# A nanobody against a PAS domain-containing protein from Denitrovibrio

Target: MDDVCGAMVQMDLDGRIISWNQSAENILGFKEEEVLGINGVQNIFVNNVGDEDMLDVAKTGEVYYSFESYVRNSNGEMQPVALVTSPISDEEGTVTGVTILISNILLI

Starting nanobody, numbered sequentially along the chain: QVQLQESGGGLVQAGGSLRLSCAASGNSGVILIMGWYRQAPGKEREFVAAIALNGQTKYADSVKGRFTISRDNAKNTVYLQMNSLKPEDTAVYYCASLFFNYWGQGTQVTVSS

Predicted complex (target, then binder):
């Protein structure tokens, strides 16, 4: 049974996409091979004015929550989403990236 | 795996109040966002309210000002206080984890006119 129902995306601290799961493809319309290595902040997670830079929050080690975010989908539309960003840390506790969970808060 | 169990549903007259609870158990770790959804007979399931671990909330427009979601993180429990209930609030109410597709079995709320 698949326990994950929302999109899961990982980016490095430069904002480059390093993973993109099937739910991200379903919700946002991009295939993984289309987005790996592309800068997600510039292309997908653009212009969340009023939210702090999700990479800057992750560098502090904190989890960021937003019910009022928008992401750009494969049709070029800004799509309303709930998102949570969690830092990715190495074995020494140094932040190296971010995991982003994305959900269409209107039902699956 | 996480198990979600709703409670607190029942029959209430219009204008009345109910408080729903959703207890999470199992080997879930931290549940980041919990929400309430409802489904009336013959209708699609709809979003009611959600609360994040840090206390941020979101409500459907139809319930703003009448419903309040809250959580007790120590008990892994989320509550939905429903005030000023209307017949159109009649539905099965489900709690859910937004990112991990965990759903309770639902609790019936019936609001009589």
């Amino acid at each position: 049974m698949d326990d994950v129902c929302g999109a899961m995306v990982q980016m490095d601290l430069d904002g480059r996409i390093i993973s993109w799961n099937q739910s991200a493809e379903n919700i946002l319309g991009f295939k993984e091979e289309e987005v790996l290595g592309i800068n997600g902040v510039q292309n997908i997670f653009v212009n969340n004015v009023g939210d702090e830079d999700m990479l800057d929050v992750a560098k502090t080690g904190e989890v960021y929550y937003s019910f009022e975010s928008y992401v750009r989908n494969s049709n070029g539309e800004m799509q309303p989403v709930a998102l949570v960003t969690s830092p990715i840390s190495d074995e020494e506790g140094t932040v190296t990236g971010v995991t982003i969970l994305i959900s269409n808060i209107l039902l699956i | 795996q996480v198990q979600l169990q709703e409670s607190g549903g029942g029959l209430v007259q219009a204008g009345g109040s109910l408080r729903l609870s959703c207890a999470a158990s199992g080997n879930s770790g931290v549940i980041l966002i919990m929400g309430w959804y409802r489904q009336a007979p013959g209708k699609e399931r709809e979003f009611v309210a959600a609360i994040a671990l840090n206390g941020q909330t979101k409500y459907a427009d139809s319930v703003k000002g009448r419903f309040t979601i809250s959580r007790d993180n120590a008990k892994n429990t989320v509550y939905l206080q429903m005030n000023s209930l209307k017949p159109e609030d009649t539905a099965v109410y489900y709690c859910a984890s937004l990112f991990f597709n965990y759903w309770g079995q639902g609790t019936q709320v019936t609001v009589s006119s």

The structures and binding outcomes described here are all computed, not measured.

## CDR2 and CDR1 at Tyr65 and Phe67

We begin with Asn54→Ile/Lys58→Tyr in the binder's CDR2. Asn54 rests against the target's Tyr65, while Lys58 touches Phe67 and Ile105 and forms a salt bridge with Glu68. The mutant is predicted to bind more weakly, and its position on the target is uncertain. Tyrosine cannot supply the charge for that salt bridge, which may explain part of the loss.

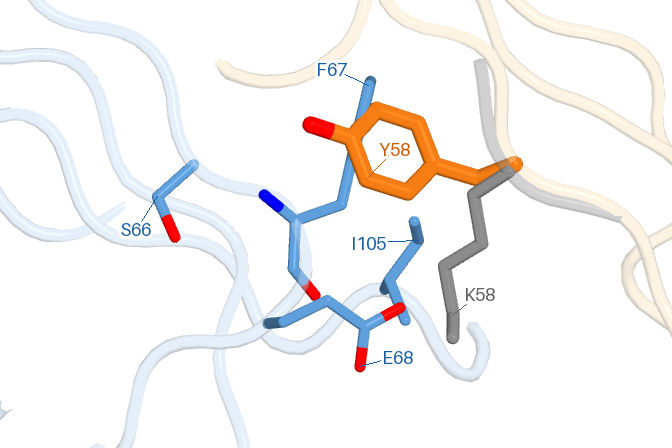
Lys58→Tyr, laid onto the earlier pose near the target's Phe67, Glu68 and Ile105, with the old side chain gray, the new one orange and target residues blue. Only one of the repeated predictions is pictured each time, with dashes for its possible hydrogen bonds; the description keeps to bonds found in a majority of the models.

Now take Leu32→Phe/Ile33→Leu in CDR1. Both original residues touch the target's Val84, with Leu32 also reaching Tyr65 and Ile33 reaching Phe67. Predicted binding is far weaker, and no reliable pose emerges. Both replacements are still hydrophobic, so the trouble is probably one of shape.

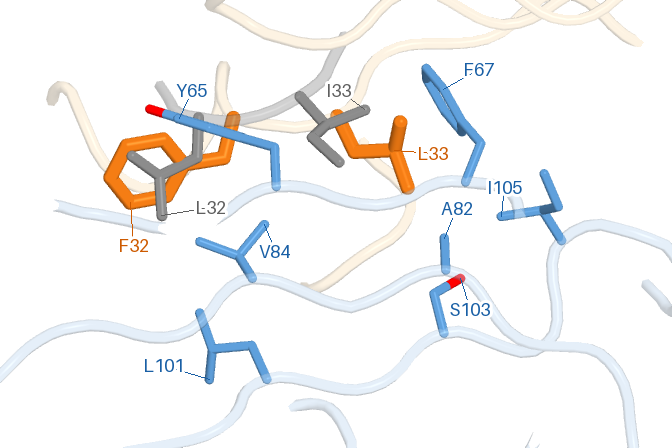
Leu32→Phe and Ile33→Leu with the target's Tyr65, Phe67, Val84 and Leu101.

Ile33→Met/Leu98→Ile pairs CDR1 with CDR3. Ile33 lies against the target's Phe67 and Val84, and Leu98 against Ile105. This mutant scores far above the starting design and becomes the current lead, so both mutations carry forward.

Met33 keeps the Phe67 contact, and Ile98 makes a backbone hydrogen bond to the target's Ser103. The binder's framework shifts too: Phe47 moves from Ile105 to Ile108, and Trp103 meets Ile105. Meanwhile Gln56 loses its hydrogen bond to the Tyr65 backbone, and Leu32 loosens from that residue. Flexible methionine and strand-favoring isoleucine may let the nanobody seat better, though we cannot divide the credit.

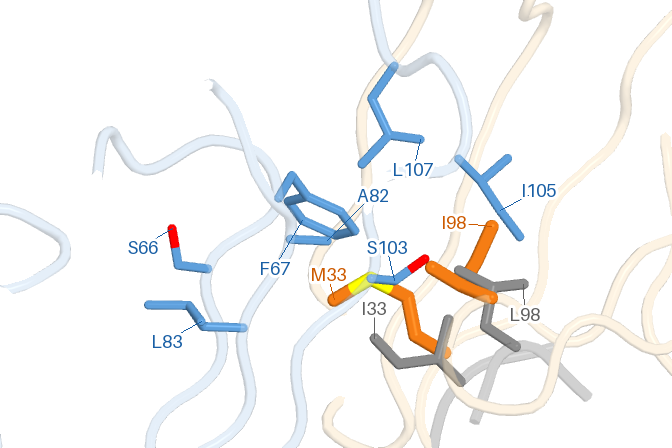
Ile33→Met and Leu98→Ile with the target's Phe67, Ser103, Ile105 and Leu107.

## The target's strands and the loops around them

Next comes Ile98→Leu/Phe99→Pro. Ile98 holds the backbone bond to Ser103, and Phe99 spreads across the target's strands, over Ala82 to Val84 and Leu101 to Ser103. The mutant is predicted to bind far more weakly than the current lead, with no dependable placement. Leucine at 98 was compatible with the starting pose, so suspicion falls on proline, which removes a broad hydrophobic surface and constrains the backbone.

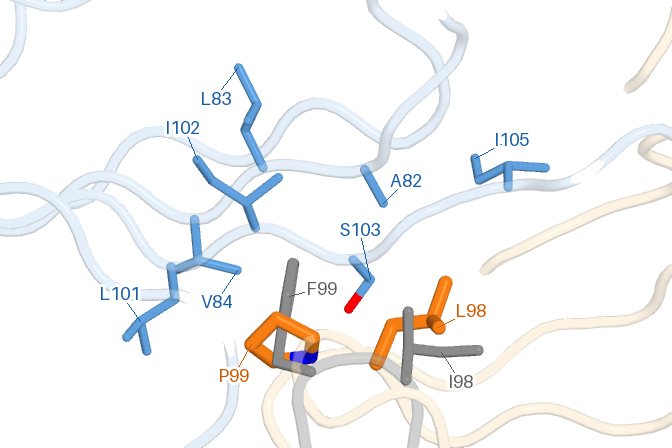
Ile98→Leu and Phe99→Pro beside the target's Ala82 to Val84 and Leu101 to Ser103.

In Leu32→Tyr/Asn54→Ile, we replace a leucine that only grazes the target's Tyr65, Val84 and Leu101, and an asparagine that touches Tyr65. Here predicted binding is far weaker. Tyr32 presses against Tyr65 and Leu101, and Ile54 still meets Tyr65, but the binder's Phe47 loses Ile108 and Ala52 loses Phe67. The bulkier residues may be pushing the rest of the interface out of place.

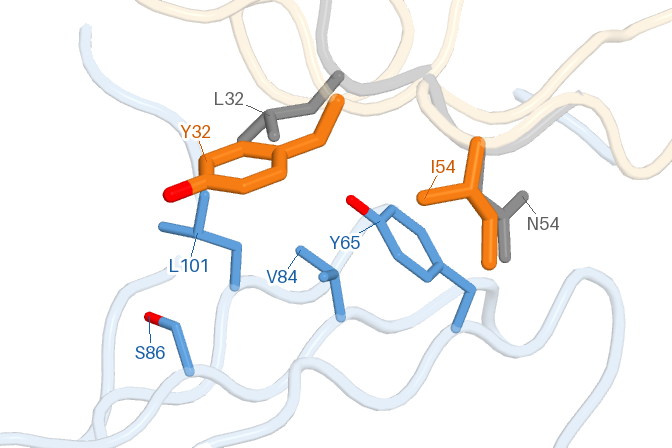
Leu32→Tyr and Asn54→Ile near the target's Tyr65, Val84 and Leu101.

What about Asn54→Tyr/Ile98→Val? Asn54 sits against the target's Tyr65, and Ile98 bonds through its backbone to Ser103. The pair scores below the current lead. Val98 preserves that bond and touches Leu107, whereas Tyr54 finds no lasting contact and the binder's Ala52 comes away from Phe67. That points tentatively toward CDR2 as the source of the loss.

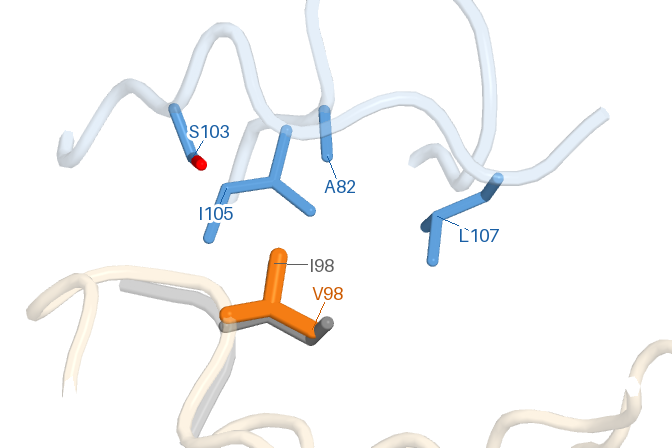
Ile98→Val with the target's Ala82, Ser103, Ile105 and Leu107.

Gly29→Glu/Phe99→Leu changes a CDR1 glycine with no regular target contact, together with the phenylalanine covering the strands around Val84 and Leu101. This mutant is predicted to bind more tightly, and it takes over as the current lead with both mutations.

Leu99 covers a smaller patch, made of Leu83, Val84 and Leu101, and Glu29 just brushes Leu101. Elsewhere, the binder's Ile98 and Lys58 both gain contact with the target's Leu107, and Lys58 hydrogen-bonds to its backbone. A smaller hydrophobic side chain at 99 may let these neighbors settle closer, although Glu29 could also contribute.

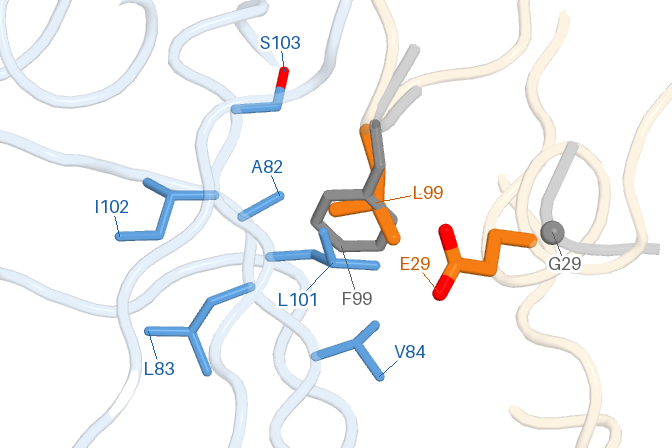
Gly29→Glu and Phe99→Leu with the target's Leu83, Val84 and Leu101.

## CDR2 along the aromatic patch

We return to CDR2 with Leu53→Phe/Gln56→Met. Leu53 touches the target's Tyr65, and Gln56 touches Phe67. Predicted binding is essentially unchanged, so the current lead stays. Phe53 keeps the Tyr65 contact, and Met56 reaches both rings. These positions seem to have room for other side chains, but the added hydrophobic surface brings no evident benefit.

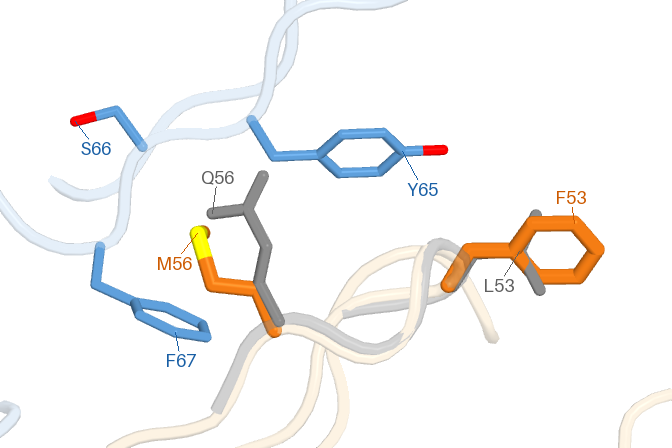
Leu53→Phe and Gln56→Met beside the target's Tyr65, Ser66 and Phe67.

Consider Ala50→Trp/Leu53→Ile, where Ala50 lies against the target's Phe67 and Leu53 against Tyr65. The result scores far below the current lead, and the model cannot place it with confidence. If a methyl group already reaches Phe67, tryptophan probably has too little room. The branching of Ile53 next to the backbone could add to the problem.

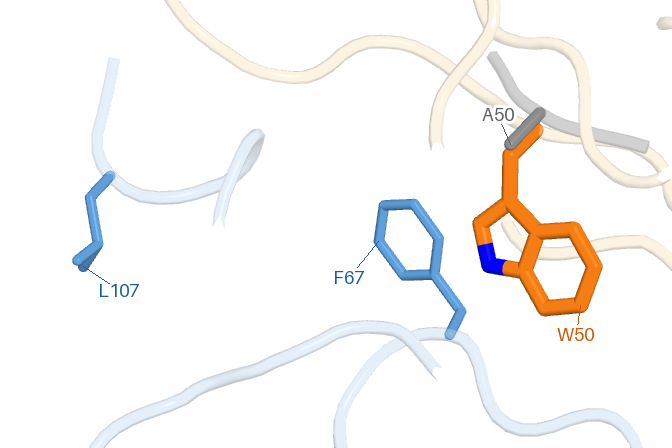
Ala50→Trp with the target's Phe67 and Leu107.

Ala52→Pro/Tyr102→Trp spans CDR2 and CDR3. Ala52 touches the target's Tyr65 and Phe67, while Tyr102 leans on Val4 and hydrogen-bonds to its backbone. Binding is predicted to be far weaker.

Both new residues keep their nonpolar contacts, but the hydrogen bond to Val4 disappears. The binder's Ala50 and Gln56 also lose Phe67, and Lys58 loses its salt bridge to Glu68. Proline may distort CDR2, adding to any cost of the missing bond.

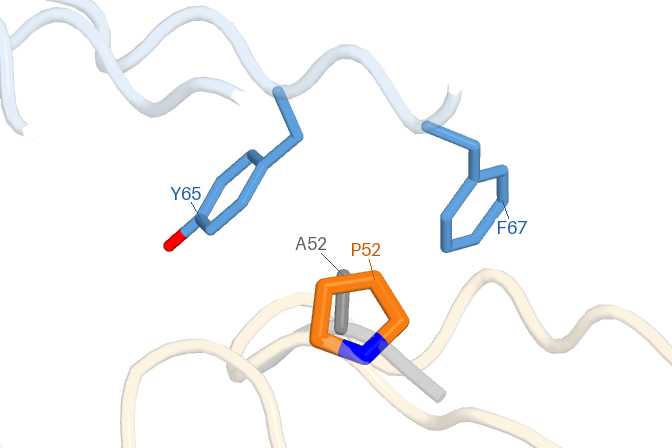
Ala52→Pro next to the target's Tyr65 and Phe67.

## The CDR1 rim and CDR3 with its partners

Ser28→Thr/Val30→Ala alters CDR1 residues that have no consistent contact with the target. The mutant scores about level with the current lead and is not carried forward. Neither new residue engages the target. The binder's Leu32 gains contact with Val84 while Phe100 loses Leu101, which suggests a minor rearrangement with little net effect.

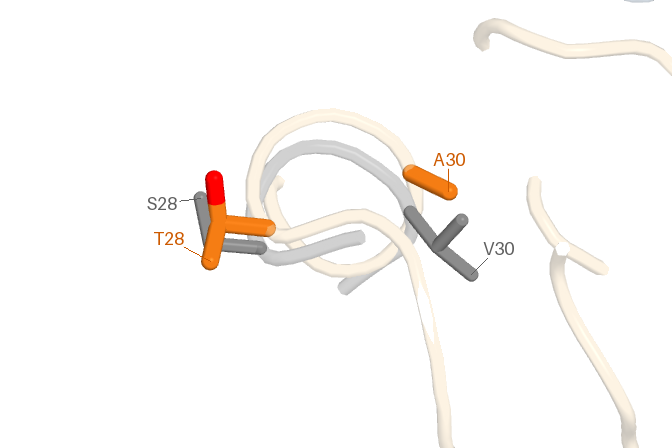
Ser28→Thr and Val30→Ala, with no target residue close enough to be drawn.

Now look at Ile98→Ser/Tyr102→Gln. Ile98 touches the target's Leu107 and bonds to Ser103, and Tyr102 both touches and bonds to Val4. Predicted binding is far weaker, and the pose becomes unreliable. Each mutation trades nonpolar surface for a smaller polar side chain, probably a poor match for the target's leucine and valine.

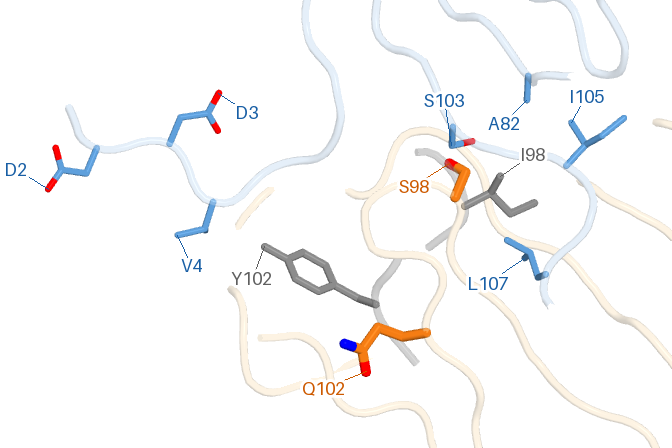
Ile98→Ser and Tyr102→Gln with the target's Val4, Ser103, Ile105 and Leu107.

With Leu53→Ile/Leu99→Ala, we change one leucine at the target's Tyr65 and another over Leu83, Val84 and Leu101. The mutant is predicted to bind far more weakly.

Ile53 still meets Tyr65, but Ala99 scarcely reaches Val84 and Leu101. The binder's Leu32 and Met33 gain contact with Val84, Met33 also reaches Tyr65, and Lys58 loses its hydrogen bond to Leu107. Alanine likely leaves the patch underfilled. Still, both mutants containing Ile53 fare poorly, so it may share the blame.

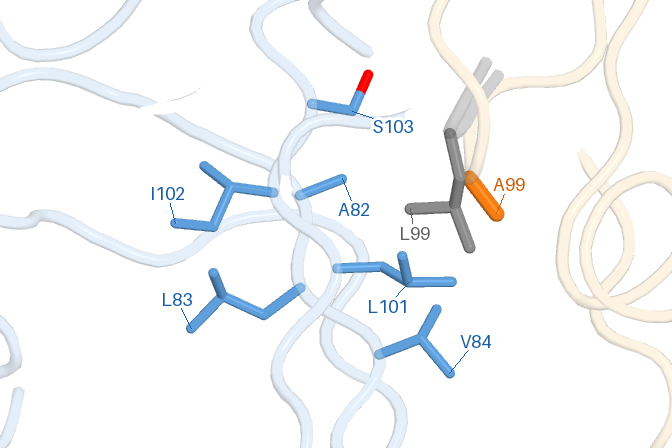
Leu99→Ala facing the target's Leu83, Val84 and Leu101.

Leu32→Gly/Ser97→Arg replaces the leucine lightly touching the target's Tyr65, Val84 and Leu101, and a CDR3 serine with no stable target contact. It scores far below the current lead.

Neither new residue holds a contact. The binder's Met33 gains Tyr65 and Leu99 gains Ala82, but Phe47 loses Ile108, Ile98 loses Leu107, and Lys58 loses its bond to the Leu107 backbone. The effect may be indirect, with glycine loosening CDR1 or arginine crowding the base of CDR3.

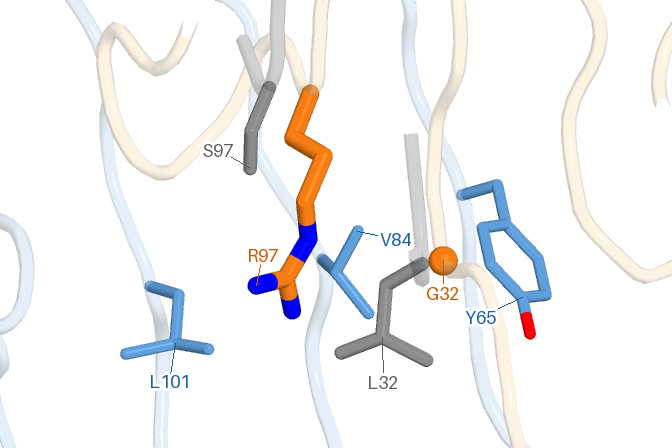
Leu32→Gly and Ser97→Arg near the target's Tyr65, Val84 and Leu101.

In Asn54→Tyr/Phe100→Leu, the original asparagine touches the target's Tyr65, and the phenylalanine lies against Gly6 and Leu101. Predicted binding is weaker. Tyr54 touches Tyr65 this time, while Leu100 contacts Val4 in place of the ring's partners. A flat ring may fit better over glycine, though every mutant replacing Asn54 has also lost ground.

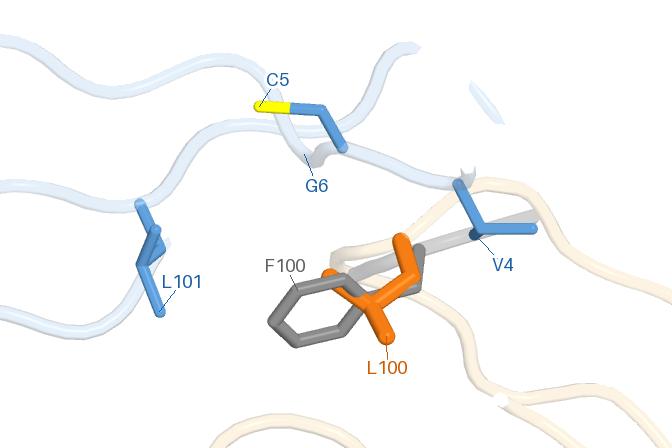
Phe100→Leu with the target's Val4, Cys5, Gly6 and Leu101.

Ala52→Tyr/Tyr102→Leu changes the alanine against the target's Tyr65 and Phe67, and the tyrosine bonded to the Val4 backbone. This mutant is predicted to bind far more weakly than the current lead.

Tyr52 keeps both aromatic contacts, adds Ser66, and hydrogen-bonds to the backbone of Ser66 and Phe67. Leu102 touches Val4 without the hydrogen bond, and the binder's Leu99 loses Leu83. The new bonds evidently do not compensate, perhaps because the large ring displaces the binder or because the bond to Val4 matters more.

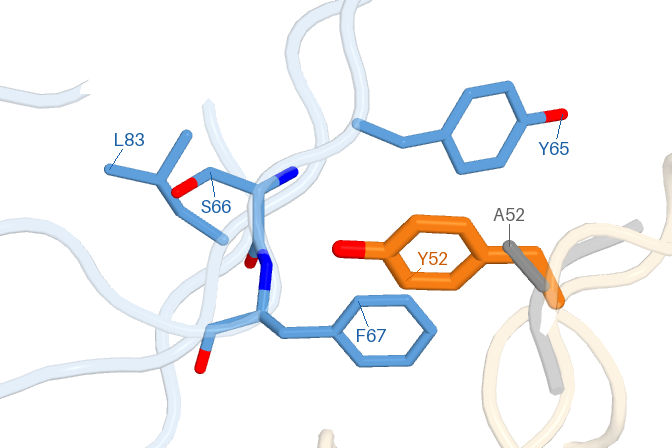
Ala52→Tyr with the target's Tyr65, Ser66, Phe67 and Leu83.

## The interface as a whole

The best design overall carries Gly29→Glu/Ile33→Met/Leu98→Ile/Phe99→Leu. It is predicted to bind far more tightly than the starting nanobody, and its interface is modelled with confidence.

Final sequence: QVQLQESGGGLVQAGGSLRLSCAASGNSEVILMMGWYRQAPGKEREFVAAIALNGQTKYADSVKGRFTISRDNAKNTVYLQMNSLKPEDTAVYYCASILFNYWGQGTQVTVSS

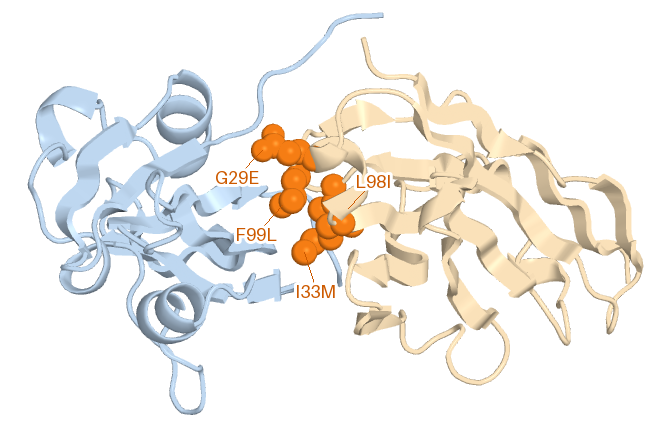
The whole final complex, with the target pale blue, the binder pale orange and the side chains that differ from the start as orange spheres.

So what does this target want? Every mutation came with a partner, so preferences at single positions are inferences. At the target's Tyr65 and Phe67, the predictions favor small alanines at binder positions 50 and 52, methionine at 33 and asparagine at 54. Leucine or phenylalanine suits 53, and glutamine or methionine suits 56. Lysine at 58 supplies a positive charge for Glu68 and a hydrogen bond to the Leu107 backbone.

Along the target's strands, they favor isoleucine at binder position 98, bonded through its backbone to Ser103, and a medium-sized hydrophobic leucine at 99, over Leu83, Val84 and Leu101. Phenylalanine at 100 covers Gly6 and Leu101, and tyrosine at 102 offers Val4 both a ring and a hydrogen bond. The framework residues Tyr37, Phe47 and Trp103 give the target's Ile105 to Ile108 stretch aromatic surfaces to rest on.

The predictions argue against bulk at binder positions 50 and 52, proline at 52 or 99, and an aromatic ring or glycine in place of Leu32. They also disfavor isoleucine at 53, replacing Asn54, arginine at 97, serine at 98, alanine at 99 and giving up Tyr102. Across these mutants, they favor side chains that let the whole interface fit together over those that add contacts at one spot.